# An antibody Fv against a WXG100 family protein

The starting design is an antibody Fv that sits across two helical stretches of a WXG100 family type VII secretion target from Aneurinibacillus. Every structure and binding outcome here is a computed prediction, with no affinity experiment behind it.

Target sequence: MALKDSSIYREAAKKISQEADALQELLFSVKNIGEDHGQWDTGRSKKFRDQKVQLHSDITAKHHELKQYASELLRKAEQIDAENAAREKV

Starting design: VH: EVQLVESGGGLVQPGGSLRLSCAASGFEFMKYSFNWVRQAPGKGLEWVGFILREKFSSTTEYSTSVKGRFTISRDNSKNTLYLQMNSLRAEDTAVYYCARFRTSIDENFWGQGTLVTVSS VL: DIQMTQSPSSLSASVGDRVTITCRASSSMFSRHWYQQKPGKAPKLLIYDASALNSGVPSRFSGSGSGTDYTLTISSLQPEDFATYYCQQALVAPTTFGQGTKLEIK

Predicted structure:
Amino acid sequence: MALKDSSIYREAAKKISQEADALQELLFSVKNIGEDHGQWDTGRSKKFRDQKVQLHSDITAKHHELKQYASELLRKAEQIDAENAAREKV
Amino acid sequence: EVQLVESGGGLVQPGGSLRLSCAASGFEFMKYSFNWVRQAPGKGLEWVGFILREKFSSTTEYSTSVKGRFTISRDNSKNTLYLQMNSLRAEDTAVYYCARFRTSIDENFWGQGTLVTVSS
Amino acid sequence: DIQMTQSPSSLSASVGDRVTITCRASSSMFSRHWYQQKPGKAPKLLIYDASALNSGVPSRFSGSGSGTDYTLTISSLQPEDFATYYCQQALVAPTTFGQGTKLEIK
Repeated sequence: MALKDSSIYREAAKKISQEADALQELLFSVKNIGEDHGQWDTGRSKKFRDQKVQLHSDITAKHHELKQYASELLRKAEQIDAENAAREKV
Repeated sequence: EVQLVESGGGLVQPGGSLRLSCAASGFEFMKYSFNWVRQAPGKGLEWVGFILREKFSSTTEYSTSVKGRFTISRDNSKNTLYLQMNSLRAEDTAVYYCARFRTSIDENFWGQGTLVTVSS
Repeated sequence: DIQMTQSPSSLSASVGDRVTITCRASSSMFSRHWYQQKPGKAPKLLIYDASALNSGVPSRFSGSGSGTDYTLTISSLQPEDFATYYCQQALVAPTTFGQGTKLEIK
């Protein structure tokens, strides 16, 4: 009787966590783009800042979702390990 | 075995300049982003700025208290982080730390700090 | 910029006491980090991402919270826990710290 492989879930959780970290760094890298108020006080500059606020919000939500999903994958891996341990005792 | 070691602190007059270094060892320097944090004597921690890893074009950001006066740079070939401080003021007096902040998978590390005193 | 306010700013406690420190951010955030600092030393990370225990940190330290308000709890204070504690948000630049909470022996 074959034991299930929890490592696949742990590898996926690691990759998803790395992507979540990269999204955080992306948010940092774009923070000040278009923030020169003295030379950019135009309607186009204001529209760009509004779009940046919305993008920041969307990326922040995705970052949170990815961290939650990684946590779920780790719980699944722990469940598989417990099931495997129970089967080995039989 | 991971180390961050700050150097270059000292006494400087107001309006002067100073360059701090942070030497890194025990890990692949170019893959990481770094922060400078300072602490005035008897005061709390204050973030100074960061420099992101090369994947994000080594983008820098600064606190409003130092923007325009301080510049963070890195030399990946020397595994060294720099803080160039210009137009120094008495309120810049602090211990300066370089740090690699914790991420989901990467461990947290701080240097021991280097003292900068800005006084006449 | 996100302001971080810790409460209390200082407190006195005895060995064995349960201690709770609160950190409020000026806007809702899903992550908070906690550091311990002793005089002459660099800060030491205790808790990251609100509740995850950093490697090598004793289990008497725990973190919880959501939204704007997060807490650090020390369940049974030990002699080596007398220090200054800082919360941090690192989700939004500029990254910010709370003003600190000094924990002293009573």

Binder residues carry H: for the heavy chain or L: for the light chain, and target residues have no prefix. Numbering is sequential along each chain.

The heavy chain covers the first helical stretch. H:Ser33 and H:Arg53 meet Glu25, H:Phe50, H:Leu52 and H:Phe56 lie over the surface from Ala22 to Ser29, and CDR-H3 reaches Gln18 and Asp21. The light chain spans both stretches: the L:Leu91 backbone hydrogen-bonds to Gln24, L:Phe30 rests against His63 and His64, and L:Asp49 forms a salt bridge with Lys67. Each variant is compared with the parent sequence, the best design up to that point.

## CDR-H2 and the CDR3 loops

I need a binder at least as good as the parent sequence. Does the variant with H:Phe56Leu, H:Thr103Leu and L:Ala93Val clear that bar?

Prediction: Yes, it roughly matches it, though the parent stays. The smaller H:Leu56 keeps Glu25 and Leu26 but gives up Ala22 and Ser29. L:Val93 keeps Phe28 and loses Lys31, while H:Leu103 only grazes Asp21, as threonine did. New contacts, including a salt bridge from H:Asp106 to Lys14, may offset the losses.

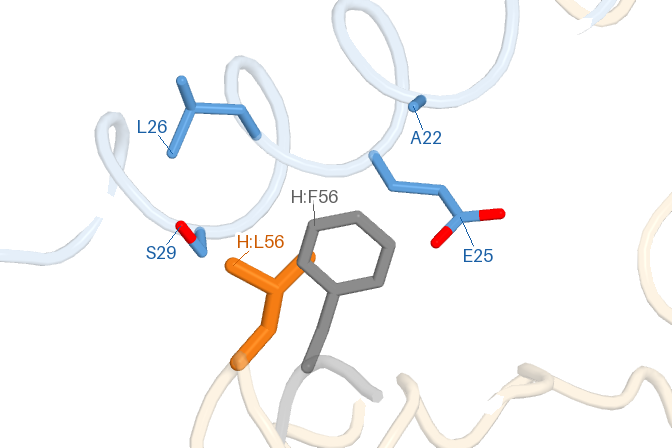
H:Phe56Leu beside Ala22, Glu25, Leu26 and Ser29, with the old side chain gray, the new one orange and target residues blue. Throughout, dashed lines are the polar contacts of just the one model drawn; the text counts only contacts that most of the models share.

How does binding shift, if at all, with L:Pro94Met?

Prediction: It shifts downward. The proline only brushes Lys31, and the variant cannot be placed reliably, so contacts offer little explanation. Proline's rigid ring may help shape CDR-L3.

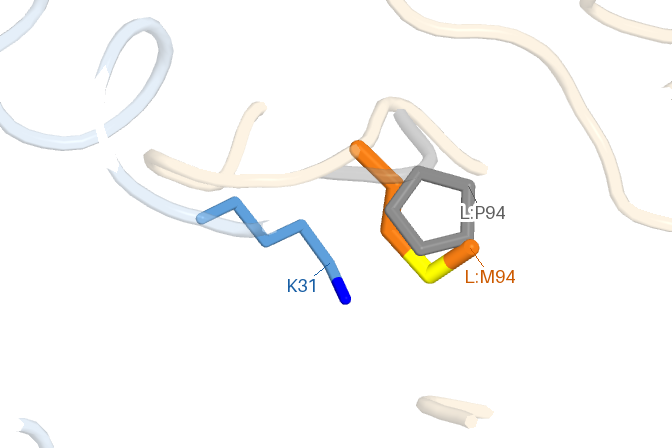
L:Pro94Met near Lys31, with the variant laid onto the earlier pose.

Does H:Ser104Val make the association less stable?

Prediction: No, it becomes more stable, and this variant becomes the parent. Serine hydrogen-bonded to Asp21 and Lys67. Valine instead nestles against Lys67 and Ala70, and neighbouring H:Ile105 reaches Leu74, although L:Phe30 loses His63. Nonpolar contact seems worth more here than hydrogen bonds that compete with water.

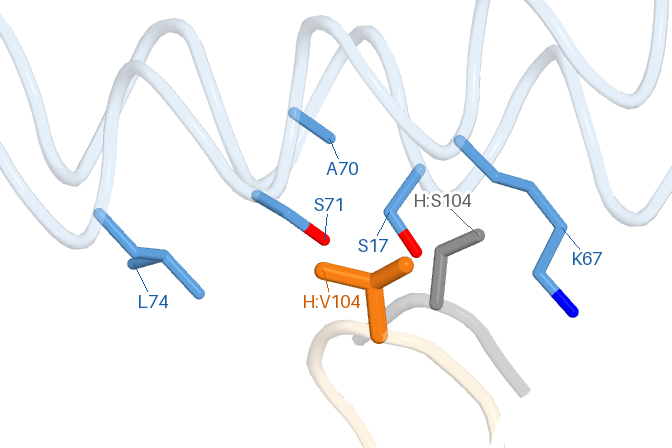
H:Ser104Val with Ser17, Lys67, Ala70, Ser71 and Leu74, the old binder laid onto the new pose.

Does L:Leu91Arg at least equal the parent sequence?

Prediction: No, it falls far short. Leucine touches Thr60 and bonds to Gln24 through its backbone, whereas the arginine variant has no trustworthy pose. A long, charged side chain may be hard to accommodate between the helices.

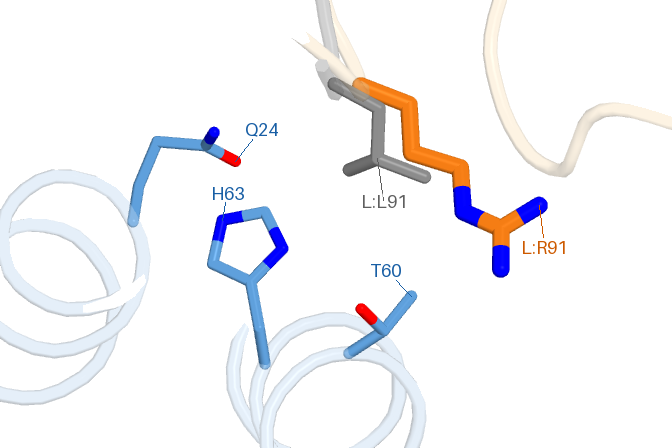
L:Leu91Arg with Gln24, Thr60 and His63.

Which way does binding move with H:Thr103Tyr, H:Ile105Thr and H:Glu107Asp?

Prediction: It moves upward, and all three mutations are carried forward. H:Tyr103 keeps Asp21 and extends to Glu25, adding a hydrogen bond. H:Thr105 keeps Lys14 and trades Ser17 and Leu74 for Gln18, while position 107 makes no lasting contact either way. H:Phe101 also settles against Glu25 and Phe28. Tyrosine's reach is a plausible contributor, but its effect is not isolated.

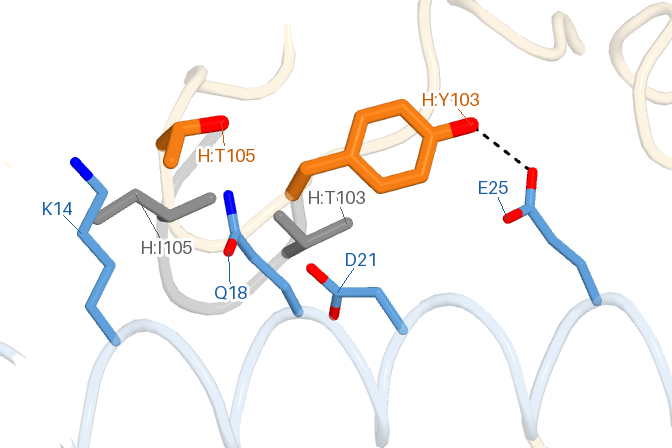
H:Ile105Thr and H:Thr103Tyr with Lys14, Gln18, Asp21 and Glu25, the old binder laid onto the new pose.

Do H:Phe101Ile, H:Tyr103Leu, L:Phe30Ser and L:Val92Lys destabilize the complex?

Prediction: Yes, greatly. H:Ile101 loses Glu25 and Phe28, H:Leu103 keeps only Asp21, and L:Ser30 leaves both histidines. Position 92 skims Phe28 before and after. Removing so much aromatic surface at once probably leaves the interface underfilled.

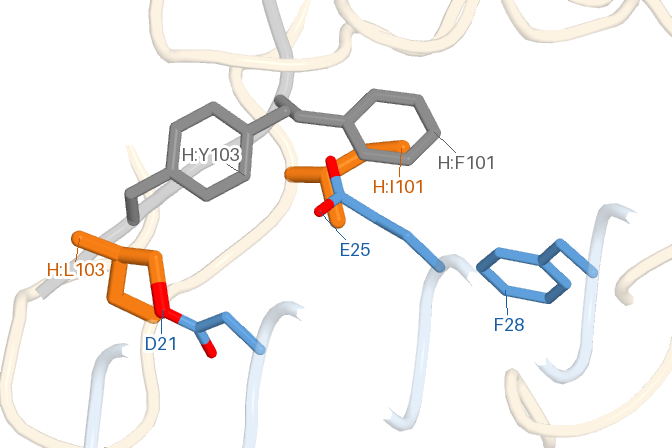
H:Tyr103Leu and H:Phe101Ile with Asp21, Glu25 and Phe28.

Does the variant with H:Phe50Leu, H:Val104Arg, L:Leu91Ile and L:Thr95Ile hold its own against the parent?

Prediction: Yes, it is about level, and the parent is retained. H:Arg104 gives up Gln18 but forms a salt bridge with Asp21 and bonds to the Ser17 backbone. H:Leu50 and L:Ile95 maintain contact with Phe28, and L:Ile91 keeps the Gln24 bond while touching Thr60. These gains may balance H:Phe101 losing its contacts.

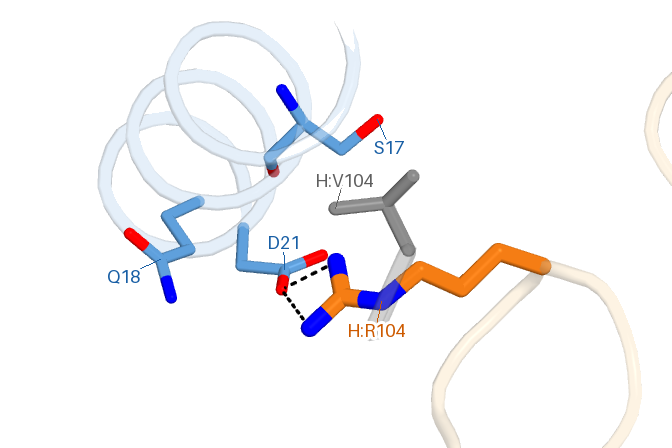
H:Val104Arg with Ser17, Gln18 and Asp21, the old binder laid onto the new pose.

What happens to binding with H:Tyr103Phe, H:Val104Thr, L:Met29Ile and L:Ala90Leu?

Prediction: It drops sharply. H:Phe103 spreads onto Gln24 and Phe28 but has no hydroxyl for Glu25, and H:Phe101 loses its contacts. H:Thr104 leaves Gln18 and adds hydrogen bonds to Ser17 and Asp21. The light-chain mutations change little directly. With so much contact gained, the size of the drop is not well explained.

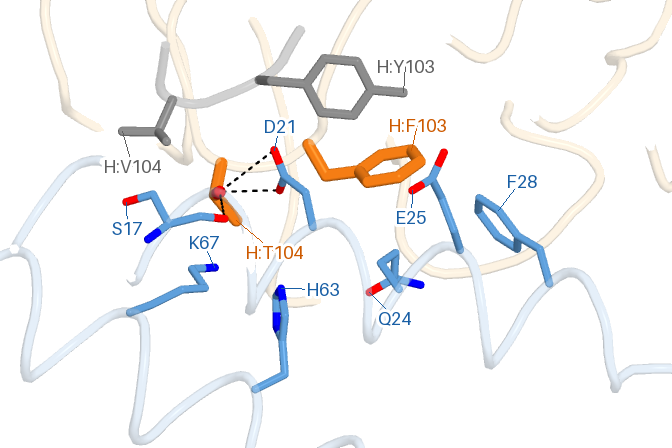
H:Val104Thr and H:Tyr103Phe with target residues including Ser17, Asp21, Glu25 and Phe28, the old binder laid onto the new pose.

## CDR-L1 and its neighbours

Is the association less stable with H:Phe101Ile, H:Thr105Ser, L:Phe30Tyr and L:Leu91Met?

Prediction: No, it is more stable, and this becomes the parent. L:Tyr30 keeps both histidines, extends to Thr60 and Lys67, and hydrogen-bonds to His63 and the Thr60 backbone. L:Met91 preserves the Gln24 bond. H:Ile101 and H:Ser105 shed contacts, and H:Tyr103 swaps its Glu25 bond for a backbone bond to Asp21. The tyrosine at L:30, pairing a ring with a hydroxyl, is the likeliest source of the gain, though it is not tested alone.

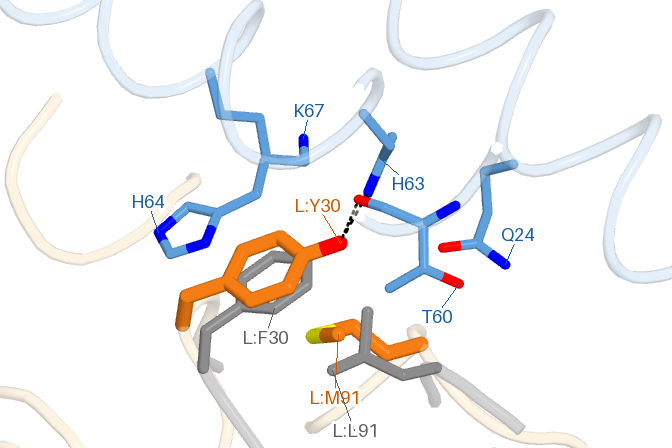
L:Phe30Tyr and L:Leu91Met with Gln24, Thr60, His63, His64 and Lys67.

Does the variant with H:Glu54Lys, H:Val104Ser, L:Ala52Lys and L:Met91Ser meet the parent's standard?

Prediction: No, it falls short. H:Ser104 bonds to Asp21 and touches Lys67, but abandons valine's contacts with Lys14, Ser17 and Gln18. L:Lys52 bonds to Ser71, L:Ser91 keeps the Gln24 bond, and position 54 stays out of contact. L:Tyr30 loses its hydrogen bonds. The result fits the earlier preference for valine over serine, although the other mutations may contribute.

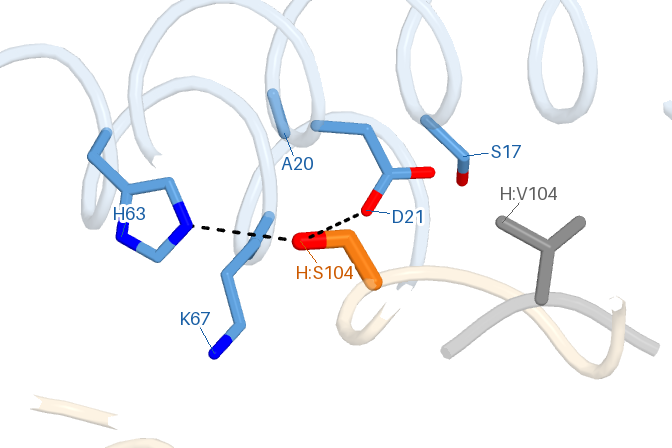
H:Val104Ser with Ser17, Ala20, Asp21, His63 and Lys67, the old binder laid onto the new pose.

How does binding respond to H:Thr59Ser, H:Arg102Lys, L:Tyr30His and L:Met91Ala?

Prediction: It weakens considerably. The shorter L:His30 engages only His64, losing Thr60, His63 and Lys67. H:Lys102 still meets Asp21, L:Ala91 still bonds to Gln24, and H:Ser59 loses a faint touch on Ser29. Shrinking both light-chain side chains may leave a gap that a new H:Asp106 salt bridge to Lys14 cannot make up for.

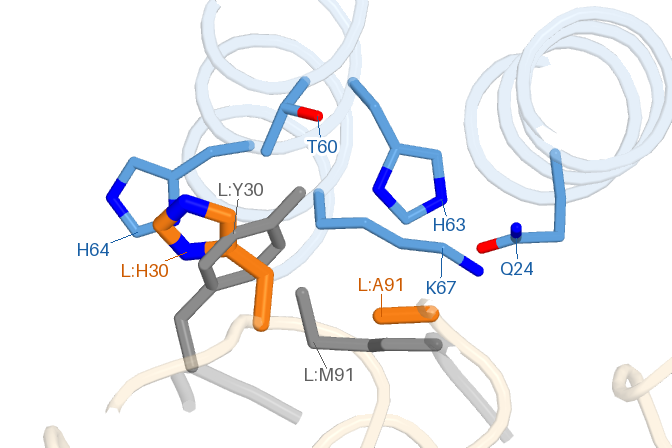
L:Tyr30His and L:Met91Ala with Gln24, Thr60, His63, His64 and Lys67.

## The heavy chain around Glu25

Does H:Ser33Gly loosen the association?

Prediction: Yes, markedly. Glycine lacks the hydroxyl that bonded to Glu25, and H:Leu52 and H:Val104 lose Ser29 and Gln18 respectively. As the only mutation, it suggests that this small polar side chain anchors the heavy chain. Glycine's flexibility may add to the cost.

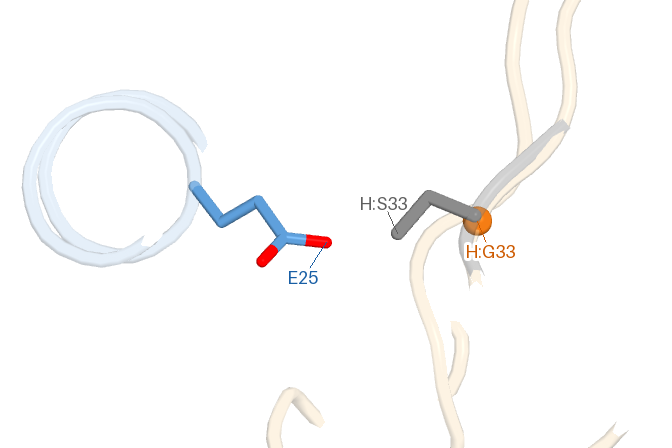
H:Ser33Gly beside Glu25.

Is the variant with H:Ser33Gly, H:Arg102Gly, H:Tyr103Leu and L:Tyr30Ser at least as good as the parent?

Prediction: No, it is far weaker. The pose shifts, and H:Gly33 reaches Glu25 through its backbone. H:Gly102 nearly loses Asp21, H:Leu103 makes backbone bonds to Asp21 and Lys67, and L:Ser30 retains only Thr60. The new bonds apparently cannot replace the side chains removed.

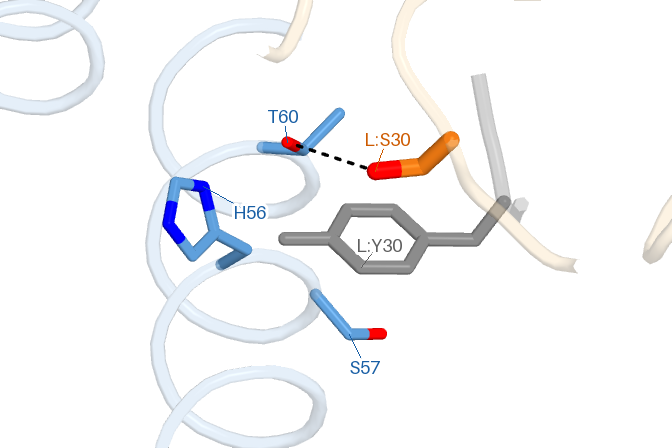
L:Tyr30Ser with His56, Ser57 and Thr60, the old binder laid onto the new pose.

Where does binding go with H:Leu52Thr, L:Tyr30Gln and L:Ser51Phe?

Prediction: It goes steeply down. In the parent, H:Leu52 lies against Glu25 and Ser29, L:Tyr30 spans Thr60 to Lys67, and L:Ser51 just reaches Ser71. No dependable pose emerges for the variant, so lost packing or crowding by phenylalanine can only be suspected.

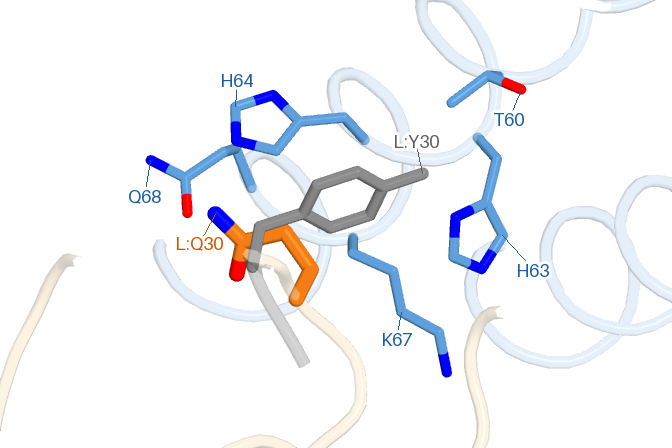
L:Tyr30Gln with Thr60, His63, His64, Lys67 and Gln68.

Do H:Phe56Tyr, H:Arg102Gly and L:Ala52Lys make the complex less stable?

Prediction: Yes, it is less stable. H:Tyr56 bonds to the Ala22 backbone but loses Ser29, L:Lys52 engages Ser71 and Leu74, and H:Gly102 scarcely reaches Asp21. H:Tyr103 regains its Glu25 bond, yet H:Val104 loses Lys14, Ser17 and Gln18, which may outweigh the additions.

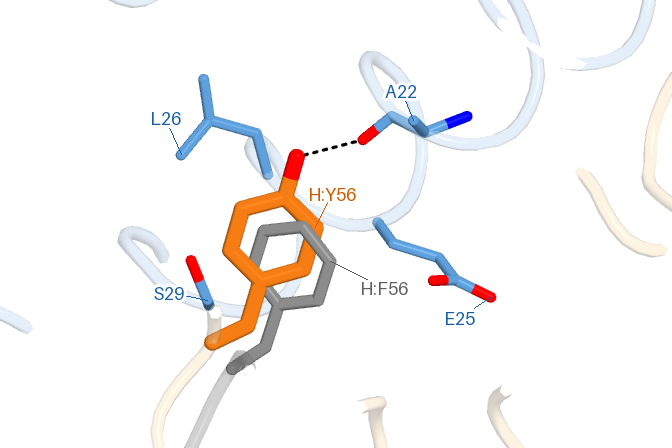
H:Phe56Tyr with Ala22, Glu25, Leu26 and Ser29.

## CDR-L2 and the wider interface

Can the variant with H:Phe50Leu, H:Ser105Thr, L:Asp49Arg and L:Ala52Phe match the parent?

Prediction: No, it misses by a wide margin. L:Arg49 bonds to Ser71 but forfeits the Lys67 salt bridge, placing positive charge near that lysine. L:Phe52 leans on Ser71, H:Leu50 keeps Phe28, and position 105 stays marginal. The charge reversal is a likely culprit, though H:Val104 also slips off Lys14 and Gln18.

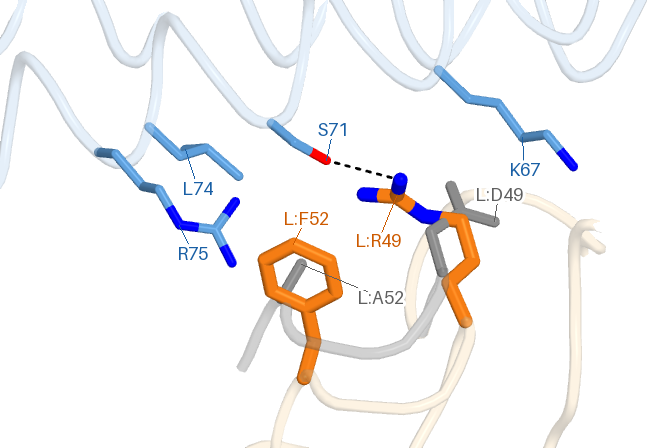
L:Asp49Arg and L:Ala52Phe with Lys67, Ser71, Leu74 and Arg75.

How does binding change, if at all, with H:Phe56His, H:Tyr103Val and L:Ala90Leu?

Prediction: It declines sharply. H:His56 meets the same residues as phenylalanine, H:Val103 keeps the backbone bond to Asp21 and adds Gln24, and L:Leu90 remains peripheral. These contacts explain little, but H:Val104 again loses Lys14 and Gln18, suggesting that CDR-H3 sits differently.

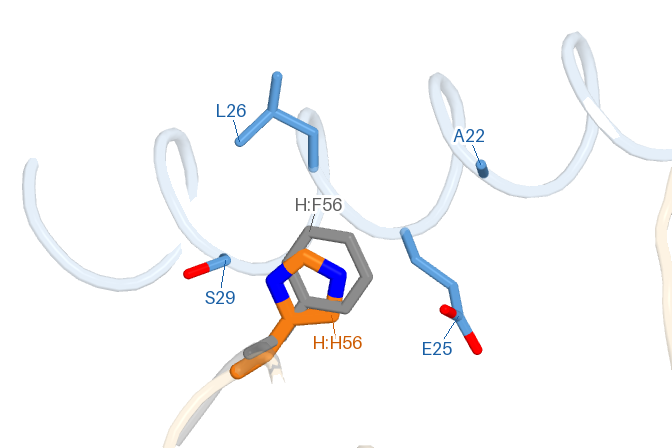
H:Phe56His with Ala22, Glu25, Leu26 and Ser29.

Does L:Ala52Lys alone reduce the stability of the association?

Prediction: Yes, it does. Alanine only grazed Leu74, and lysine adds a hydrogen bond to Ser71. However, H:Val104 moves from Lys14 and Gln18 toward Asp21 and Lys67, and L:Tyr30 loses its Thr60 bond. The longer side chain seems to disturb contacts elsewhere, and may account for some of the decline in both earlier variants carrying it.

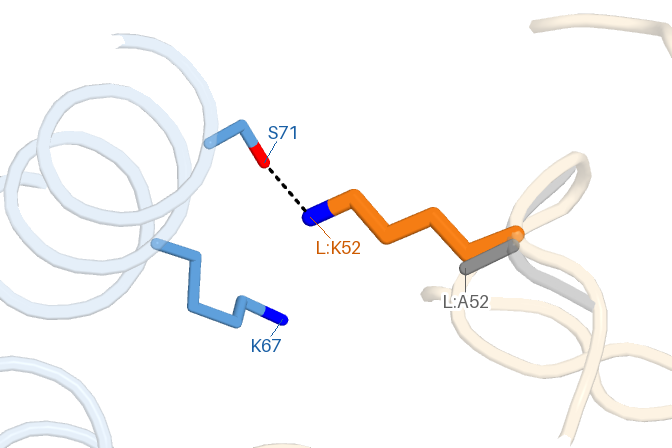
L:Ala52Lys with Lys67 and Ser71, the old binder laid onto the new pose.

## The interface as a whole

The best design carries H:Phe101Ile, H:Thr103Tyr, H:Ser104Val, H:Ile105Ser, H:Glu107Asp, L:Phe30Tyr and L:Leu91Met. It is predicted to bind far better than the starting design, with moderate confidence in the modelled interface.

Final design: VH: EVQLVESGGGLVQPGGSLRLSCAASGFEFMKYSFNWVRQAPGKGLEWVGFILREKFSSTTEYSTSVKGRFTISRDNSKNTLYLQMNSLRAEDTAVYYCARIRYVSDDNFWGQGTLVTVSS VL: DIQMTQSPSSLSASVGDRVTITCRASSSMYSRHWYQQKPGKAPKLLIYDASALNSGVPSRFSGSGSGTDYTLTISSLQPEDFATYYCQQAMVAPTTFGQGTKLEIK

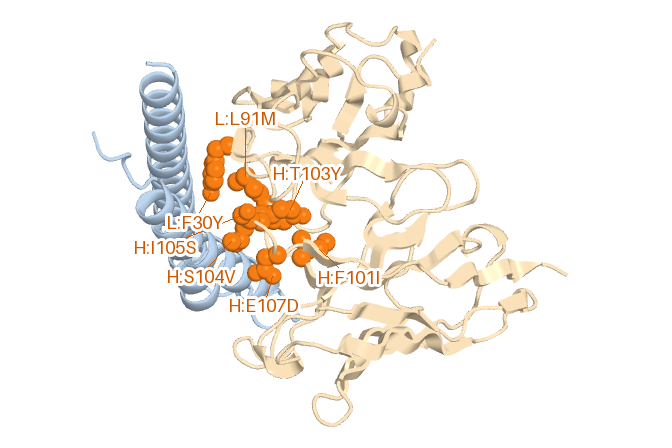
The whole final complex, with the target pale blue, the binder pale orange and side chains that differ from the start as orange spheres.

On the first helical stretch, the predictions favor a hydroxyl at H:33 for Glu25, accompanied by the H:Arg53 salt bridge and nonpolar side chains at H:50, H:52 and H:56 over Glu25 to Ser29. In CDR-H3 they favor valine over serine at H:104, where it ends up against Lys14, Ser17 and Gln18. On the second stretch, they favor tyrosine at L:30 across Thr60, His63, His64 and Lys67, and an acid at L:49 opposite Lys67. Tyrosine at H:103 and a medium-sized nonpolar residue at L:91 also feature in the leading designs. The evidence for H:33 and H:104 includes single mutations, while the other preferences rest on grouped changes or persistent contacts.

The predictions argue against glycine at H:33, arginine at L:91, methionine in place of L:Pro94 and lysine at L:52. Every variant with a smaller residue at L:30 also fares much worse, always alongside other mutations. An added hydrogen bond is not expected to help if it comes at the cost of the packing already in place.